# Working through substitutions in a nanobody against Rpo5

The starting design is a 113-residue nanobody directed at the RNA polymerase subunit Rpo5 of an unclassified Pyrobaculum.

Target sequence: MCLGVSRVSLGVKEAVVIPREEAKELLRRLRLRPWQLPWIRSSDPLAQAVGAKPGDVLKIVRESPTAGEFVTYRLVVPG

Starting nanobody: DVQLQASGGGSVQAGGSLRLSCVASQNTDDFLGIGWYRQVPGSQRERVALIPLLRITYAGSVEGRFTISRDNAKNSIYLQMNNLKPEDSAVYYCRAETLRIYWGQGTQVTVSS

Modelled complex:
């Protein structure tokens, strides 16, 4: 069972919680601190679907007509 | 723009082996992820093997039989596929990831019983 197609989730191809060790290396390579990522609340349906917890980094693969497939990262926050 | 060229597919009898190659237009260390996916007609592409930033992961169905490797001097990754089964028949794709996803052309693997 994967995240179903909903009108709110249009364009989402894949979402996964990145292991903490890999999230640290990702942030190091991007030269970012965790709070500099865009946020997603742990109550968000997408975060719920993948079991994300506050402090996790969520990798989201999206598809758009203009950019093709692209990756965004979000910090999961309480709420 | 990233270019990926996959090769090495073919037909083989069950129990046999094949080695797939993927050559990228840039050093594979520059990607946030690179690996192999496969697709059977009528299904979505599924992950086979992936080299993320720190560790290699495999789909459960191929673990112990397939090995992904990287040769940075040749901008290449490889998939060694051993003990092939008919259910491994699929089109195999190389996929590279920056903040965008890039796909190579597919290479057909056919395993006959």
């Amino acid at each position: 069972m994967c995240l179903g197609v909903s009108r709110v989730s249009l364009g989402v191809k894949e979402a996964v919680v990145i292991p903490r060790e890999e999230a640290k290396e990702l942030l190091r390579r991007l030269r970012l601190r965790p709070w500099q990522l865009p946020w997603i609340r742990s109550s968000d349906p997408l975060a719920q679907a993948v079991g994300a917890k506050p402090g996790d980094v969520l990798k989201i693969v999206r598809e758009s007509p203009t950019a093709g497939e692209f990756v965004t990262y979000r910090l999961v926050v309480p709420g | 723009d990233v270019q990926l060229q996959a090769s090495g597919g073919g037909s083989v009898q069950a129990g046999g082996s094949l080695r797939l190659s993927c050559v990228a237009s840039q050093n594979t260390d520059d990607f946030l992820g690179i690996g192999w996916y496969r697709q059977v007609p009528g299904s979505q592409r599924e992950r086979v093997a992936l080299i993320p930033l720190l560790r290699i992961t495999y789909a459960g169905s191929v673990e112990g039989r397939f090995t992904i490797s990287r040769d940075n001097a040749k901008n290449s990754i490889y998939l060694q596929m051993n003990n092939l089964k008919p259910e491994d028949s699929a089109v195999y794709y190389c996929r590279a990831e920056t903040l965008r996803i890039y796909w190579g052309q597919g290479t057909q693997v056919t395993v006959s019983s």

Numbering is sequential along each chain, with no antibody scheme. All structures and binding effects here are computed, and none has been measured.

The nanobody's L32 and L53 lie against a target helix around L26. Its CDR3 runs along a target strand, where L99 and I101 form backbone hydrogen bonds with the target's V71 and E69. Each candidate makes substitutions in the nanobody and is compared with the template, the best design so far.

## R100K + I101F

Is R100K + I101F affinity-enhancing, affinity-reducing or neutral? It is predicted to be strongly affinity-reducing. In the template, R100 hydrogen-bonds to the backbone of target A67, and I101 rests on target E69 and V71. The candidate has no reliable pose, so neither CDR3 substitution can be singled out.

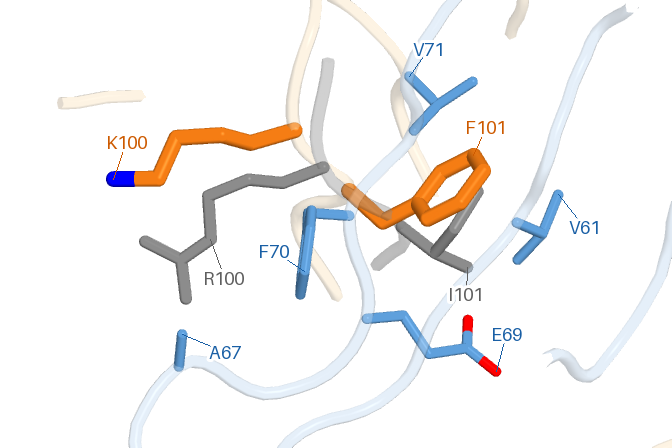
R100K and I101F near target A67, E69 and V71, with old side chains gray, new ones orange and target residues blue. The close-ups each come from a single predicted structure, whose polar contacts are dashed; the text follows the consensus of the predictions, so the two can differ.

## L54F + I101F

Does L54F + I101F bind more tightly than the template? No, far less tightly, by prediction. L54, in CDR2, lies against target E21, E22 and E25. Both substitutions add aromatic bulk, but without a dependable pose, contacts cannot explain the loss.

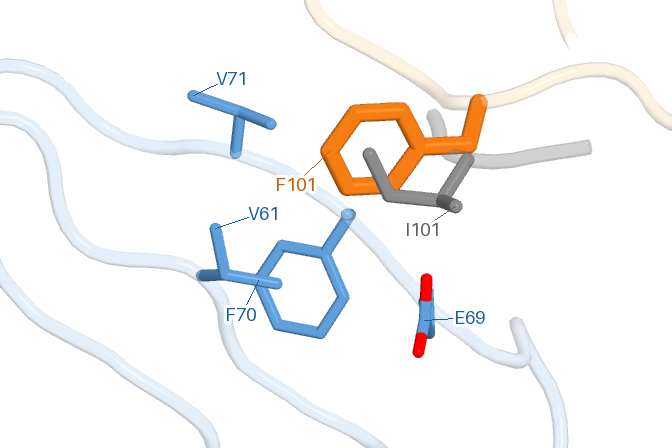
I101F beside target V61, E69, F70 and V71.

## L53F + R100Y

What verdict does L53F + R100Y earn? Unfavourable; predicted binding goes down. L53 sits against target E25, L26 and R29, where a ring may fit poorly, and tyrosine could forfeit R100's hydrogen bond. The candidate's placement is too uncertain to tell.

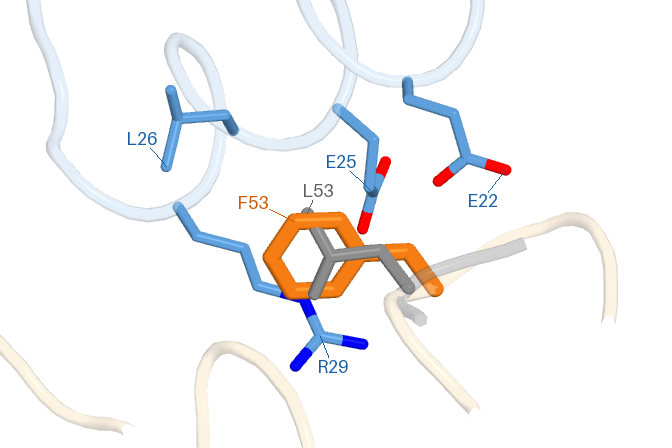
L53F beside target E22, E25, L26 and R29.

## E97Y

What is the expected outcome of E97Y? Binding is likely much impaired. E97, in CDR3, forms a salt bridge with target K59 and touches V71. No convincing pose emerges with tyrosine, which suggests that the negative charge helps anchor the loop.

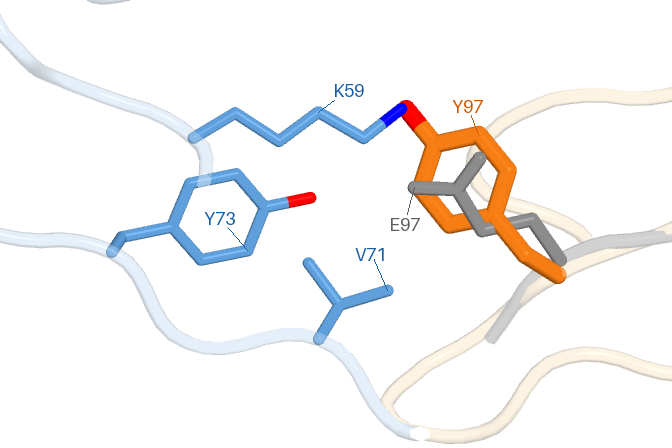
E97Y laid onto the earlier design's pose, near target K59, V71 and Y73.

## L54K + R100Y

Would I regret ordering L54K + R100Y? Probably; predicted binding gets much worse. Lysine might seem suited to the target glutamates around L54, yet the candidate finds no clear position. R100 changes too, so the lysine's own effect is unknown.

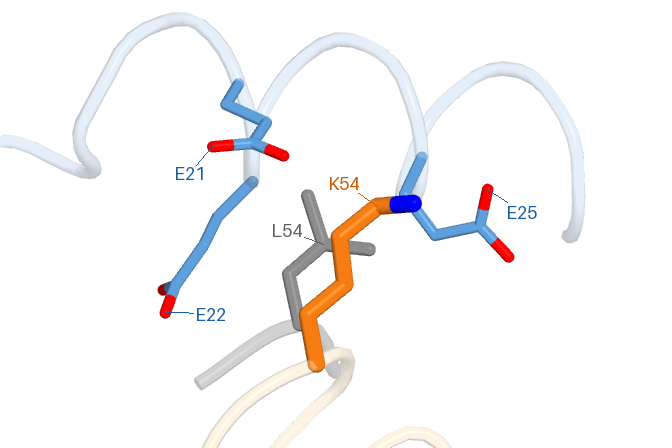
L54K beside target E21, E22 and E25.

## L32I

How should L32I be categorised? It is predicted to be strongly affinity-reducing. The nanobody's L32, in CDR1, nestles against target L26 and Y73. Isoleucine is equally hydrophobic, so shape may matter, though no trustworthy pose shows how.

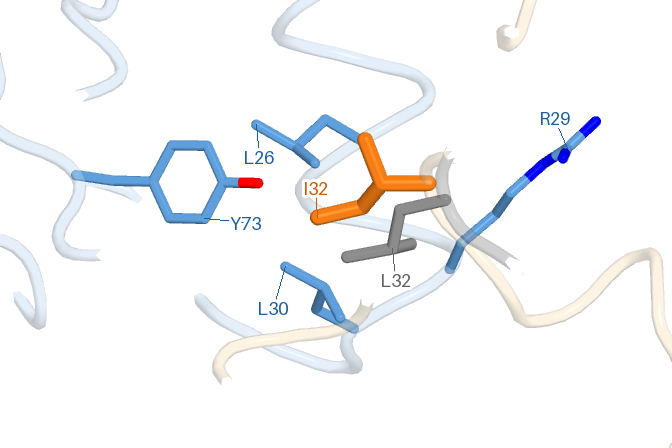
L32I near target L26, R29, L30 and Y73.

## L53E + R55K

Does L53E + R55K bind more tightly? No, it is predicted to bind less tightly, and its pose is unresolved. R55 only grazes target P19 and E22, whereas L53 presses against the helix. A charge beside target L26 and E25 could be costly, but this pair does not isolate it.

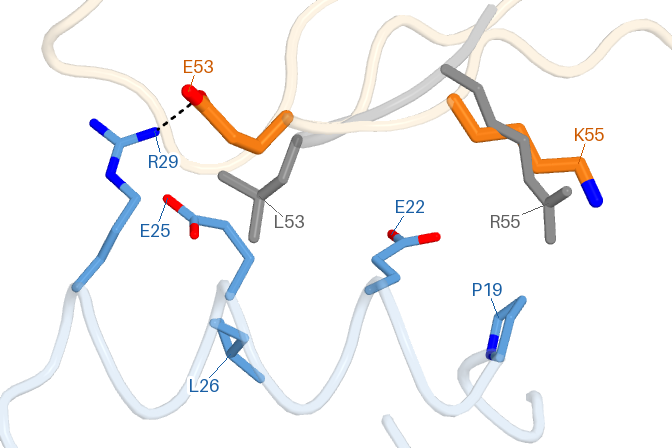
L53E and R55K near target P19, E22, E25, L26 and R29.

## P52F + L54F

What is the verdict on P52F + L54F? Favourable; predicted binding goes up. P52 touches target E22, whereas F52 reaches I18 and K59, whose nonpolar carbons suit a ring. F54 keeps the leucine's glutamate neighbours. Elsewhere, the nanobody's F31 gains a backbone hydrogen bond to target R29, and E97 bonds to target Y73. The longer reach of F52 may help, but the credit belongs to the pair, which enters the template.

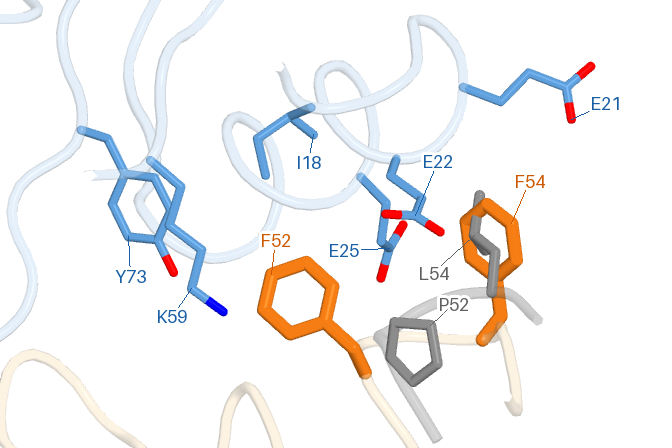
P52F and L54F near target I18, E21, E22, E25 and K59.

## L32V

What outcome is expected of L32V? Binding is likely comparable to the template's. Valine keeps target L26 and trades R29 and Y73 for L30. The nanobody's L99 gains hydrophobic contacts, but CDR3 loses its backbone bonds to target V71 and E69. These shifts may cancel, and the template stays.

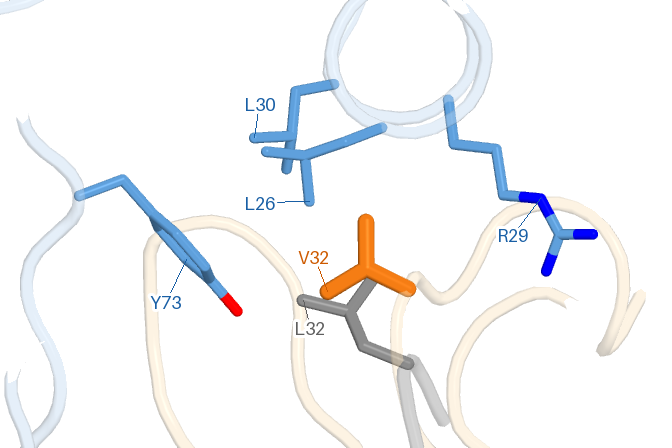
L32V near target L26, R29, L30 and Y73.

## R100K

Would I regret ordering R100K? Not really; predicted binding is about unchanged. Lysine gives up the hydrogen bond to target A67 and only brushes A67, E69 and F70. That bond seems dispensable in this template, which keeps R100.

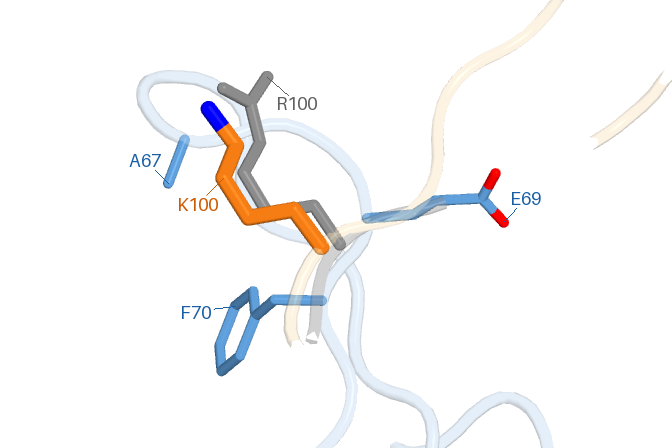
R100K beside target A67, E69 and F70.

## F52L + R55M

Which category fits F52L + R55M? It is predicted to be strongly affinity-reducing. The pair removes the ring lying on target I18 and K59, along with the salt bridge R55 now makes to target E22. Either could matter, and no firm pose separates them.

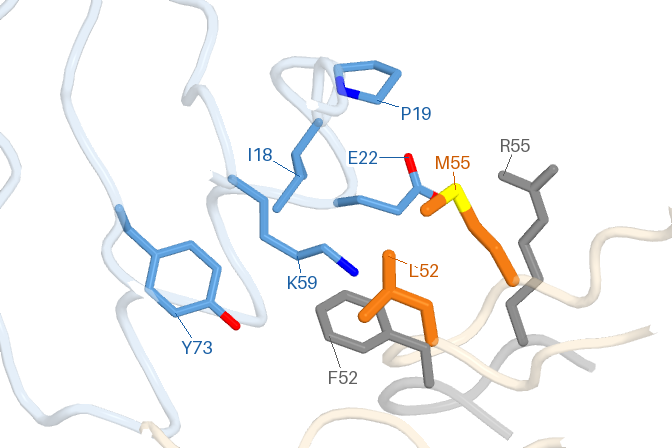
F52L and R55M near target I18, P19, E22 and K59.

## L99F + R100Y

Does L99F + R100Y bind more tightly? No, less tightly in the model. F99 keeps the contacts with target V71 and Y73 and adds L30, while Y100 trades the A67 bond for contact with F70. However, the nanobody's L32 leaves target R29, and I101 leaves V61. The rings may gain contacts at their neighbours' expense.

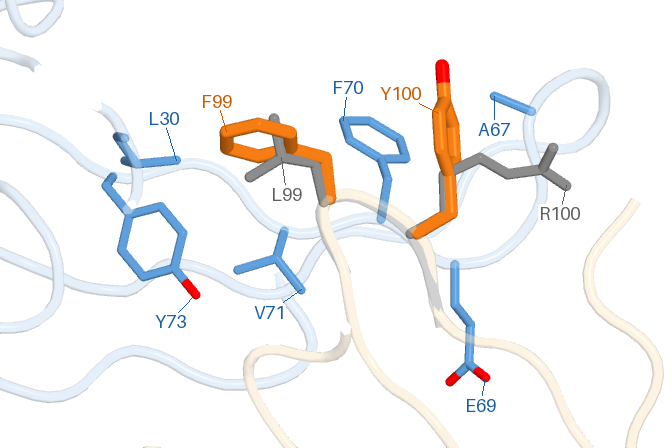
L99F and R100Y near target L30, A67, F70, V71 and Y73.

## L53K + F54I

What verdict fits L53K + F54I? Very unfavourable; predicted binding drops sharply, with no credible pose. Both original residues cover the target helix, L53 spanning E22, E25, L26 and R29. Burying a lysine there may be costly, though losing the F54 ring could also contribute.

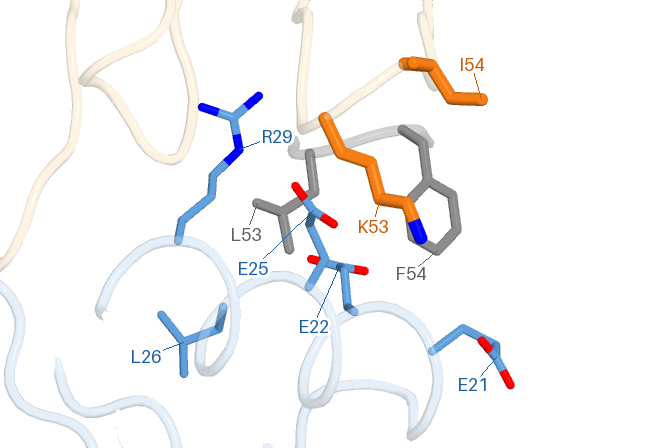
L53K and F54I beside target E21, E22, E25, L26 and R29.

## L53F + L99I

What should be expected of L53F + L99I? Binding is likely much impaired, and the candidate cannot be placed reliably. The pair reshapes one leucine on the target helix and another beside target V71 and Y73. Retaining hydrophobicity is apparently not enough.

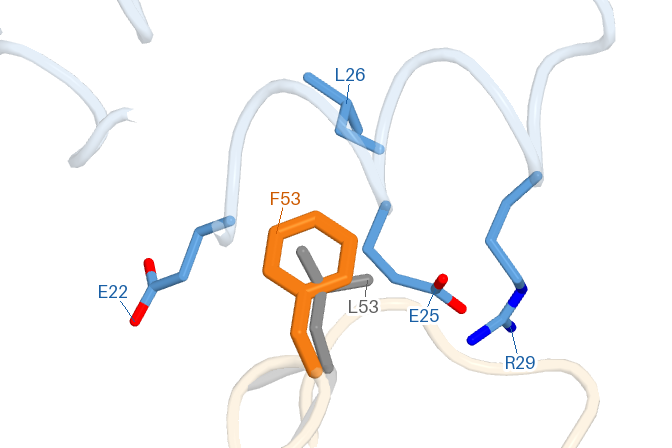
L53F laid onto the earlier design's pose, beside target E22, E25, L26 and R29.

## I101F

Would I regret ordering I101F? No, it improves predicted binding and enters the template. The ring keeps target V61, E69 and V71 and adds F70, plausibly covering this largely nonpolar patch better. The nanobody's R95 gains a salt bridge to E69, although the backbone bonds to E69 and V71 disappear. I101F fared badly in two pairs on the starting design, so its value seems to depend on context.

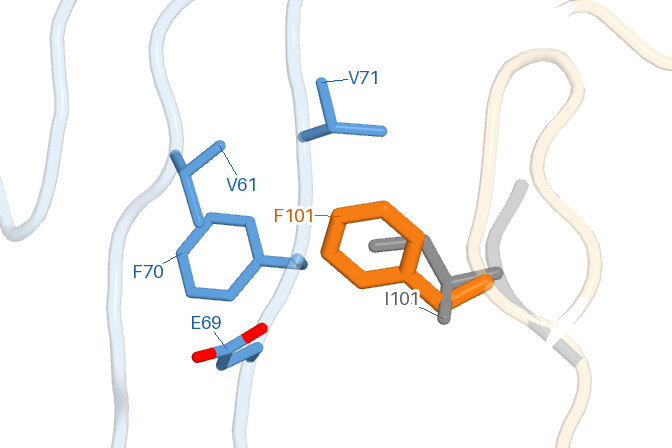
I101F beside target V61, E69, F70 and V71, with the old binder laid onto the new pose.

## L32V + F101Y

How should L32V + F101Y be categorised? It is predicted to be affinity-enhancing, and both substitutions are kept. V32 holds target L26 and L30 but releases R29 and Y73. Y101 stays on E69, F70 and V71 but leaves V61. The gains appear elsewhere: the nanobody's D30 forms a salt bridge with target R31, T98's backbone bonds to Y73, and L53 regains E25. L32V alone was neutral on an earlier template, but that does not establish which substitution helps here.

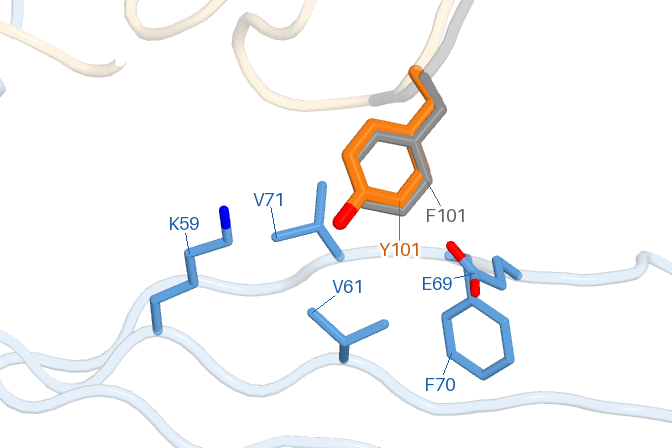
F101Y near target V61, E69, F70 and V71.

## The design with L32V + P52F + L54F + I101Y

This candidate is the best overall, with a confidently modelled interface and far better predicted binding than the start.

Final nanobody: DVQLQASGGGSVQAGGSLRLSCVASQNTDDFVGIGWYRQVPGSQRERVALIFLFRITYAGSVEGRFTISRDNAKNSIYLQMNNLKPEDSAVYYCRAETLRYYWGQGTQVTVSS

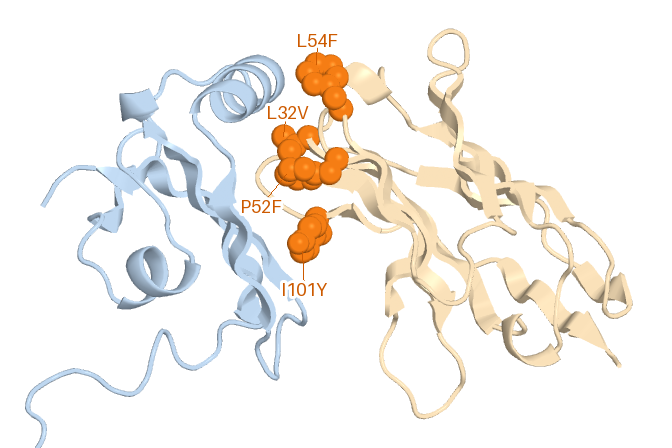
The whole final complex, with the target pale blue, the binder pale orange and side chains that differ from the start as orange spheres.

## What this target wants

The predictions favour nonpolar cover over the target's helix and strands. Nanobody V32 and L53 meet target L26, L99 meets L30 and Y73, and aromatic rings at 52, 54 and 101 lie on I18, E25 and F70 respectively. Complementary charges surround this core: nanobody E97 pairs with target K59, R55 with E22, R95 with E69, D30 with R31, and framework R47 with E14.

They disfavour tyrosine at 97 and isoleucine at 32, each tested alone on the starting design. Every candidate that replaces L53 or L99, or puts tyrosine at 100, also fares worse, though always with a second substitution. Position 100 tolerates lysine in a later template, and the mixed results for I101F argue for retesting a substitution when its surroundings change.